# Nanobody recognition of a bacterial DUF1330 protein

The target is a bacterial DUF1330 domain-containing protein.

Target sequence: MNGLLSMTETKKGYLIILFQSINNMEKFEAYRQLAAPVLENCGARFLTRGMPEKTYEHGQSERVVLLEFDSVAAAISLYESPAYQESLKALGDGAVRDVRIVAGY

Starting nanobody, numbered sequentially along the chain: QVQLQESGGGLVQAGGSLRLSCAASGTEYIIYLMGWYRQAPGKEREFVATINYRGKINYADSVKGRFTISRDNAKNTVYLQMNSLKPEDTAVYYCAVVDLSPIASFYWGQGTQVTVSS

Predicted complex (target, then binder):
């Protein structure tokens, strides 16, 4: 094998969702119903979904979701997709989130 | 699955008080968000109050200053103290919770009737 793989072609992409609060049950449920099939069928792997086992410094005891994609481009495409954006409209102000996409090594 | 046991509803004169309770059981997961909704006959269900696991509280404007939500995390129980009740507070009050299972499951109670007579 002599292919030179660019770091962008072989690097994973990570979608990191750090909840800061969930305040409206109906909006969160509407988001979850719309977003779950999108996230579960996009080819990404859930690496964690849950509460921190421990927090330090400014860490908050709030829900964390971490998704692994085959690339940063795939993660961006999922987030910007019409279906996922529709789920975000349903979420509205029902939660506050810090959402980041970063490349793996 | 989570089971919700509501109590405390009933008939009260305007200006009176009631305290609702809702105990959640049947899960090993943290009950993150607990709250109350209400539905009067012929109206849509409306938000009343929520309290999250960290103690952040939200109230509907119509009840702010009259209702107090609280929770006991050790008992997985949420309370709604309703003071200065008005006839327009008459409704079925529903407990609702979100747990922190991986899918963050959502549960409604069966409701308890609150009737405020003038």
């Amino acid at each position: 094998m002599n292919g030179l793989l660019s770091m962008t072609e072989t690097k994973k992409g990570y979608l990191i969702i750090l909840f800061q609060s969930i305040n409206n049950m109906e909006k969160f449920e509407a988001y979850r119903q719309l977003a779950a099939p999108v996230l579960e069928n996009c080819g990404a792997r859930f690496l964690t979904r849950g509460m921190p086992e421990k927090t330090y410094e400014h860490g908050q005891s709030e829900r964390v979701v971490l998704l692994e994609f085959d690339s940063v481009a795939a993660a961006i495409s999922l987030y910007e997709s019409p279906a996922y954006q529709e789920s975000l409209k349903a979420l509205g102000d029902g939660a506050v989130r810090d959402v980041r996409i970063v490349a793996g090594y | 699955q989570v089971q919700l046991q509501e109590s405390g509803g009933g008939l009260v004169q305007a200006g009176g008080s009631l305290r609702l309770s809702c105990a959640a059981s049947g899960t090993e997961y943290i009950i993150y968000l607990m709250g109350w909704y209400r539905q009067a006959p012929g109206k849509e269900r409306e938000f009343v109050a929520t309290i999250n696991y960290r103690g952040k509280i939200n109230y509907a404007d119509s009840v702010k200053g009259r209702f107090t939500i609280s929770r006991d995390n050790a008992k997985n129980t949420v309370y709604l103290q309703m003071n200065s009740l008005k006839p327009e507070d008459t409704a079925v009050y529903y407990c609702a919770v979100v747990d922190l299972s991986p899918i963050a499951s959502f549960y409604w109670g069966q409701g308890t009737q609150v009737t405020v007579s003038s």

All structures and binding outcomes described here were computed, and none was measured in an assay.

## The CDR loops and the target surface

Trial 1 made the CDR2 replacements R54→F + K56→Y, and the calculation disfavored them. Neither the starting nanobody nor this variant had a reliable pose, so contacts could not explain the cost of trading two positive charges for aromatic rings. The start remained the incumbent, the best design so far.

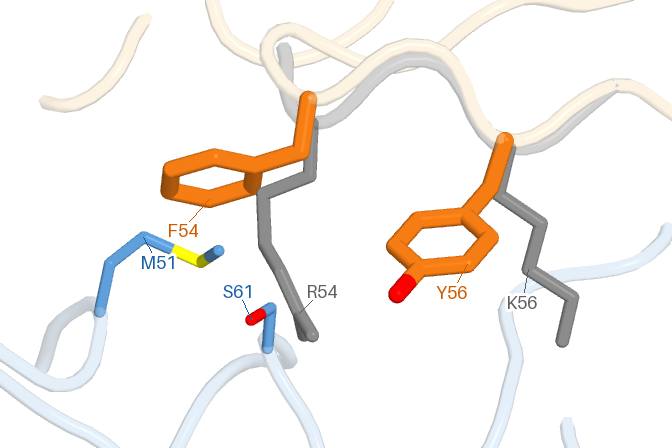
R54→F + K56→Y near target M51 and S61, with the old binder laid onto the new pose, old side chains gray, new ones orange and target residues blue. Here and below, any dashes link polar atoms that lie close in one sampled model; the text counts only contacts that most of the models share.

In trial 2, L33→N + I103→D improved the modelled interface, and both were kept. A credible pose emerged. N33 in CDR1 hydrogen-bonded to the backbone of target I22 and rested against target M25. D103 in CDR3 formed a salt bridge with target R49 and a backbone hydrogen bond to target R32. Polar groups may have supplied directional anchors that the hydrocarbon side chains could not.

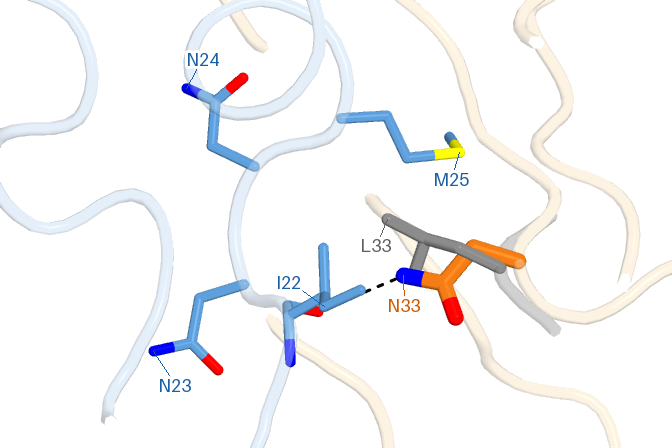
L33→N beside target I22, N23, N24 and M25.

Trial 3 introduced P102→G + F106→M in CDR3, and predicted binding was weaker. The incumbent's P102 had made backbone hydrogen bonds to target R49 and R63, while F106 lay against M25, E26 and E29 of a target helix. The variant had no dependable pose, leaving the responsible replacement unclear.

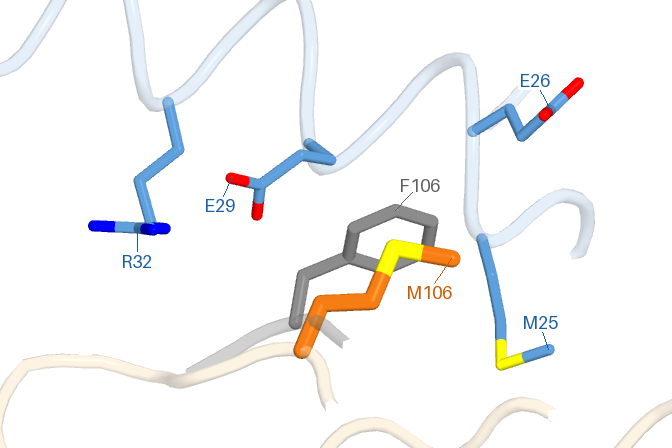
F106→M with target M25, E26, E29 and R32.

The calculation favored trial 4, T50→S + V98→I + P102→L + A104→G, which became the incumbent. In CDR2, S50 packed against target M25, which threonine had only grazed. In CDR3, the longer I98 reached target F28 as well as M25, plausibly extending the hydrophobic contact. L102 kept the backbone bond to target R63 but not R49, and G104 kept that to target R32 while giving up packing on F28. No single replacement could be credited.

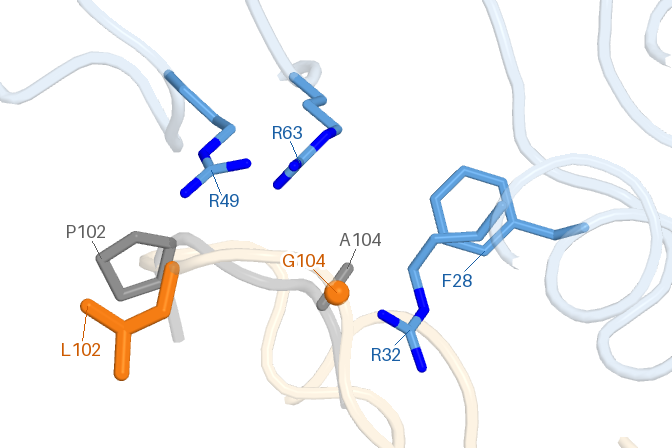
A104→G and P102→L with target F28, R32, R49 and R63.

With Y32→N + L102→G in trial 5, predicted binding was much stronger, and both were carried forward. In CDR1, Y32 had packed against and hydrogen-bonded to target I22 and E62; N32 retained only the bond to E62. G102 preserved the backbone bond to target R63. Binder N52 and Y53 gained hydrogen bonds to target N23 and E62, respectively, so shedding bulk may have let CDR2 settle. Glycine at 102, also present in trial 3, was evidently acceptable in this setting.

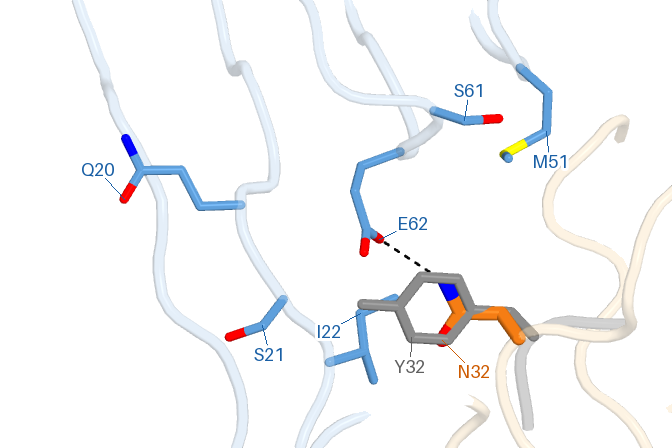
Y32→N with target Q20, S21, I22, M51, S61 and E62.

## CDR3 and the target's arginines

Trial 6, A96→M + D103→Q in CDR3, made the modelled interface deteriorate sharply. M96 pressed against target M25, which alanine had hardly reached, while binder F106 lost its contact there. Q103 packed on target R49 and made a backbone bond to target R63. Although D103 had by then only skirted target R32, R49 and R63, its negative charge may have complemented them. Crowding at M25 was another possible cause.

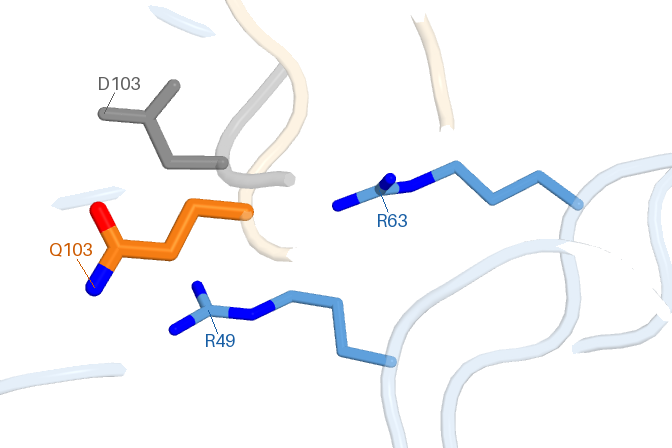
D103→Q beside target R49 and R63.

D103→G + F106→L, in trial 7, was strongly disfavored by the calculation. G103 made backbone bonds to target R32 and R63, and L106 still covered target M25 and E29. However, the acidic group was gone, and three more distant contacts lapsed: binder F47 with target E26, S50 with target M25, and N52 with the target I22 backbone. The nanobody may have shifted as a whole.

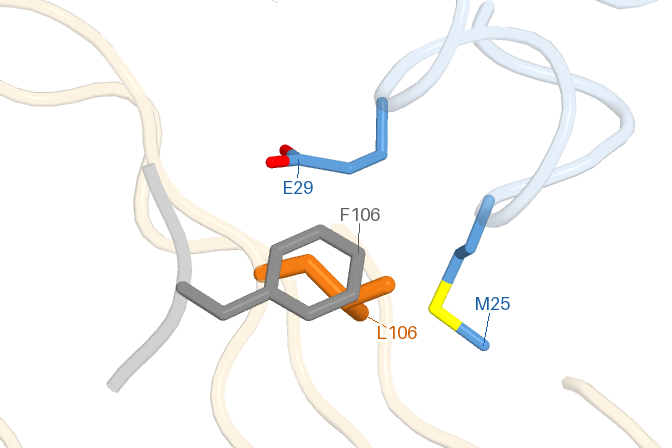
F106→L with target M25 and E29.

## CDR2 and the surface around target M25

Trial 8 combined S50→R + S105→N, and predicted binding was much weaker. R50 exchanged serine's packing on target M25 for contact with target N24 and a salt bridge to target E26. N105 in CDR3 hydrogen-bonded to target R32, which serine had scarcely met. Meanwhile, binder F47 left target E26 and binder N58 lost its bond to the target N23 backbone. The long arginine may have displaced its neighbors.

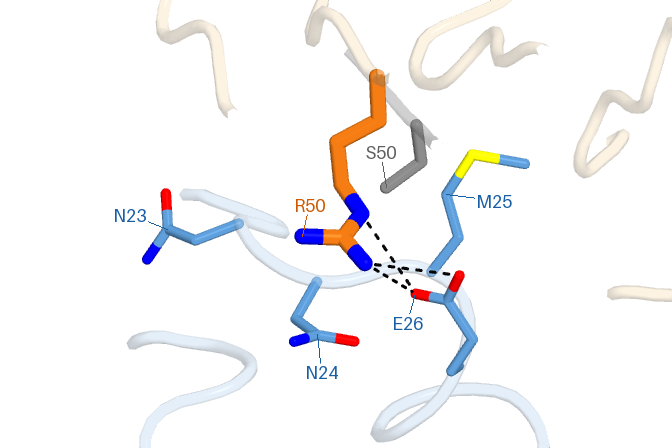
S50→R with target N23, N24, M25 and E26.

After G35→K + N52→T in trial 9, the modelled interface deteriorated greatly, and no reliable pose remained. G35 in CDR1 had sat at the edge of target M25, where a long, charged lysine would probably fit poorly. N52 had hydrogen-bonded to target N23 and the I22 backbone, a pairing that the shorter threonine might not reproduce.

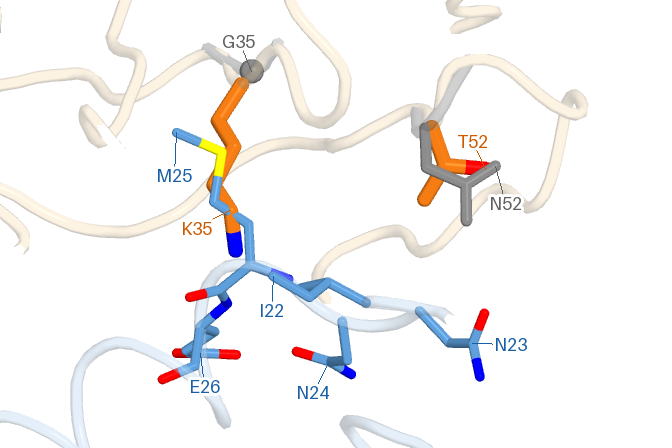
G35→K + N52→T near target I22 through E26, with the variant laid onto the earlier design's pose.

Trial 10 changed only Y53→N in CDR2 and left predicted binding about the same. Asparagine kept the hydrogen bond to target E62 without tyrosine's packing against it, suggesting that the ring contributed little. The incumbent retained Y53.

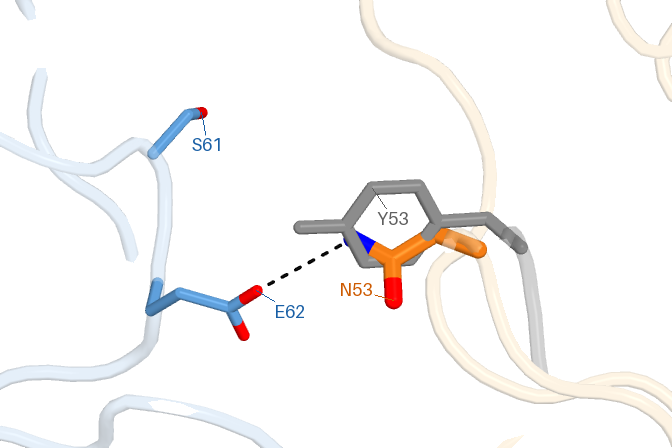
Y53→N beside target S61 and E62.

The single CDR2 replacement N58→A in trial 11 was favored by the calculation and adopted. Alanine still packed on target N24 but gave up the hydrogen bond to the target N23 backbone. Binder S50 gained a bond to the target M25 backbone, while L100 lost contact with target F28. A smaller side chain may have allowed closer seating, worth more than the bond it sacrificed.

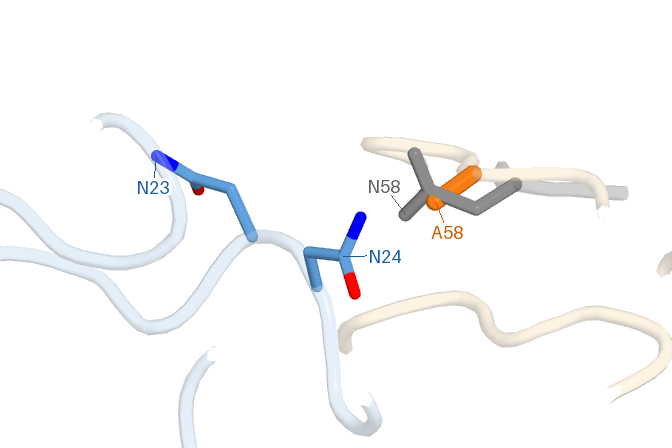
N58→A beside target N23 and N24.

In trial 12, S50→W + N52→M + R54→V + S101→I gave far weaker predicted binding. The incumbent's S50, N52 and R54 had hydrogen-bonded to target M25, I22 and N23, and Q60, respectively; S101 in CDR3 had only brushed the target. The variant lacked a trustworthy pose, possibly because hydrophobic groups replaced several bonding partners at once and tryptophan crowded target M25.

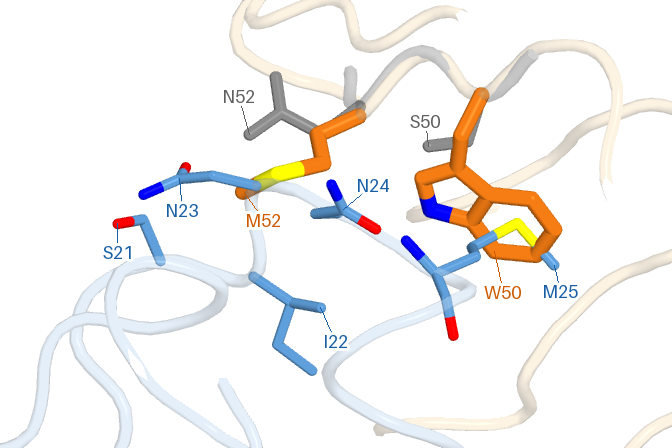
N52→M and S50→W near target S21 through M25, with the variant laid onto the earlier design's pose.

## CDR2 and CDR3 around target I22 and E62

Trial 13 brought N52→L + L100→W + S105→G + F106→L, which the calculation heavily disfavored. L52 substituted packing for asparagine's hydrogen bonds. W100 in CDR3 kept leucine's contacts with target I22, M51 and R63, and also reached target F19, F28 and E62. G105 stayed peripheral, and L106 added a backbone bond to target E29. Yet binder N32 lost its bond to target E62, and N33 lost target I22 and M25. The extra bulk may have pushed CDR1 away.

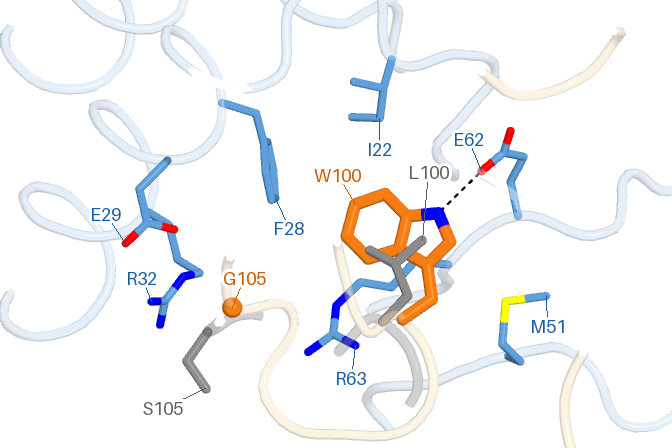
L100→W and S105→G with target I22, F28, E29, R32, M51, E62 and R63.

The modelled interface deteriorated severely in trial 14, with A96→D + S101→G + D103→E + F106→L in CDR3. Of the original residues, only F106 had made substantial contact, with target M25 and E29. No convincing pose survived. Placing a charge beside the nonpolar target M25 was one possible cause, but the four effects could not be separated.

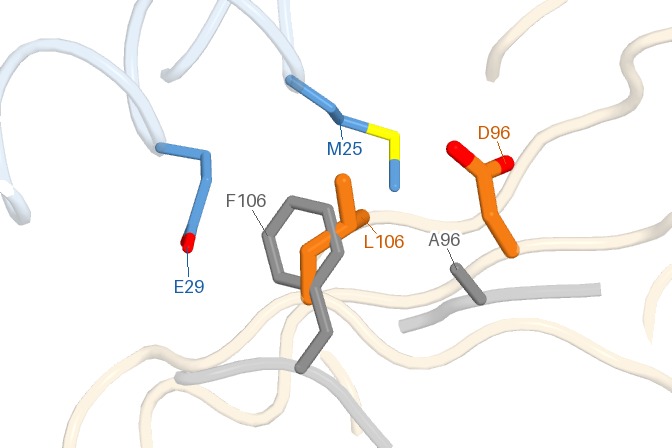
F106→L and A96→D with target M25 and E29.

Y53→F alone, in trial 15, left predicted binding essentially unchanged, and the incumbent stood. Without its hydroxyl, the ring lost the hydrogen bond to target E62 and made only glancing contact; binder R54 also lost its bond to target Q60. Together with trial 10, this suggested that neither the ring nor the bond at position 53 was essential.

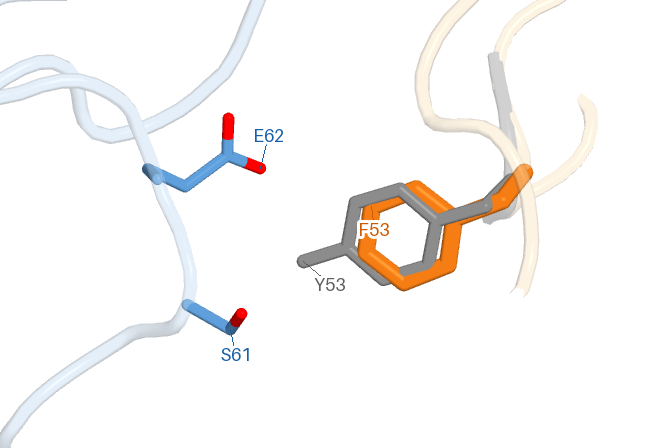
Y53→F beside target S61 and E62.

Trial 16 paired N52→D + L100→F, and predicted binding became much weaker. F100 added target F28 to leucine's contacts. D52, however, lost the bonds to target I22 and N23, and binder S50 and F47 came away from target M25 and E26. Aspartate resembles asparagine in shape but cannot donate a side-chain hydrogen bond, which may explain the loss, although the larger F100 could have contributed.

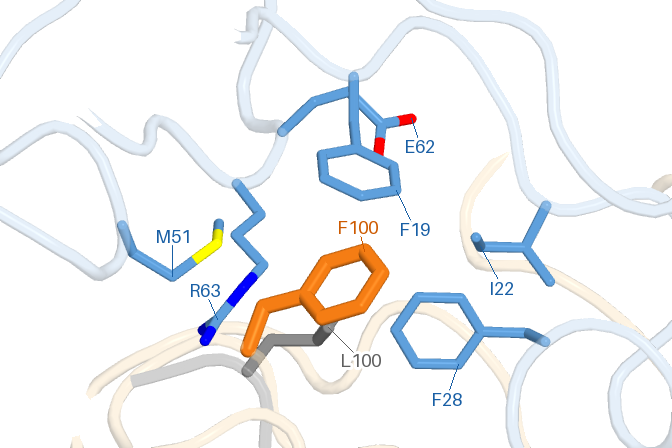
L100→F with target F19, I22, F28, M51, E62 and R63.

## What the target wants from a binder

The best design came from trial 11 and carried Y32→N + L33→N + T50→S + N58→A + V98→I + P102→G + I103→D + A104→G. Its predicted binding was far stronger than that of the start, and its interface was confidently modelled.

Final nanobody: QVQLQESGGGLVQAGGSLRLSCAASGTEYIINNMGWYRQAPGKEREFVASINYRGKIAYADSVKGRFTISRDNAKNTVYLQMNSLKPEDTAVYYCAVIDLSGDGSFYWGQGTQVTVSS

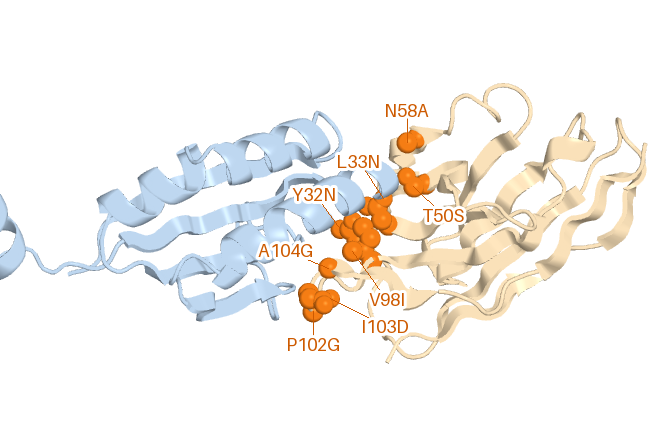
The final complex, with the target pale blue, the binder pale orange and side chains that differ from the start as orange spheres.

The predictions favored compact polar side chains along the target's I22 to M25 stretch: binder N33 and N52 bonding to the I22 backbone, and S50 to the M25 backbone. They also favored a small A58 against target N24, and N32 facing target E62. Binder I98, L100 and F106 provided hydrophobic cover for target M25, F28, I22 and M51. Glycines at binder 102 and 104 made backbone bonds to target R63 and R32, with the acidic D103 nearby. Position 53 tolerated tyrosine, asparagine or phenylalanine.

The calculation disfavored variants that put large or charged residues at binder 35, 50 or 96, enlarged L100, or replaced N52, D103 or F106. Those replacements always came in combinations, so each warning remains an inference. Added local contacts repeatedly accompanied weaker predicted binding when contacts elsewhere were lost, particularly around target I22 and M25.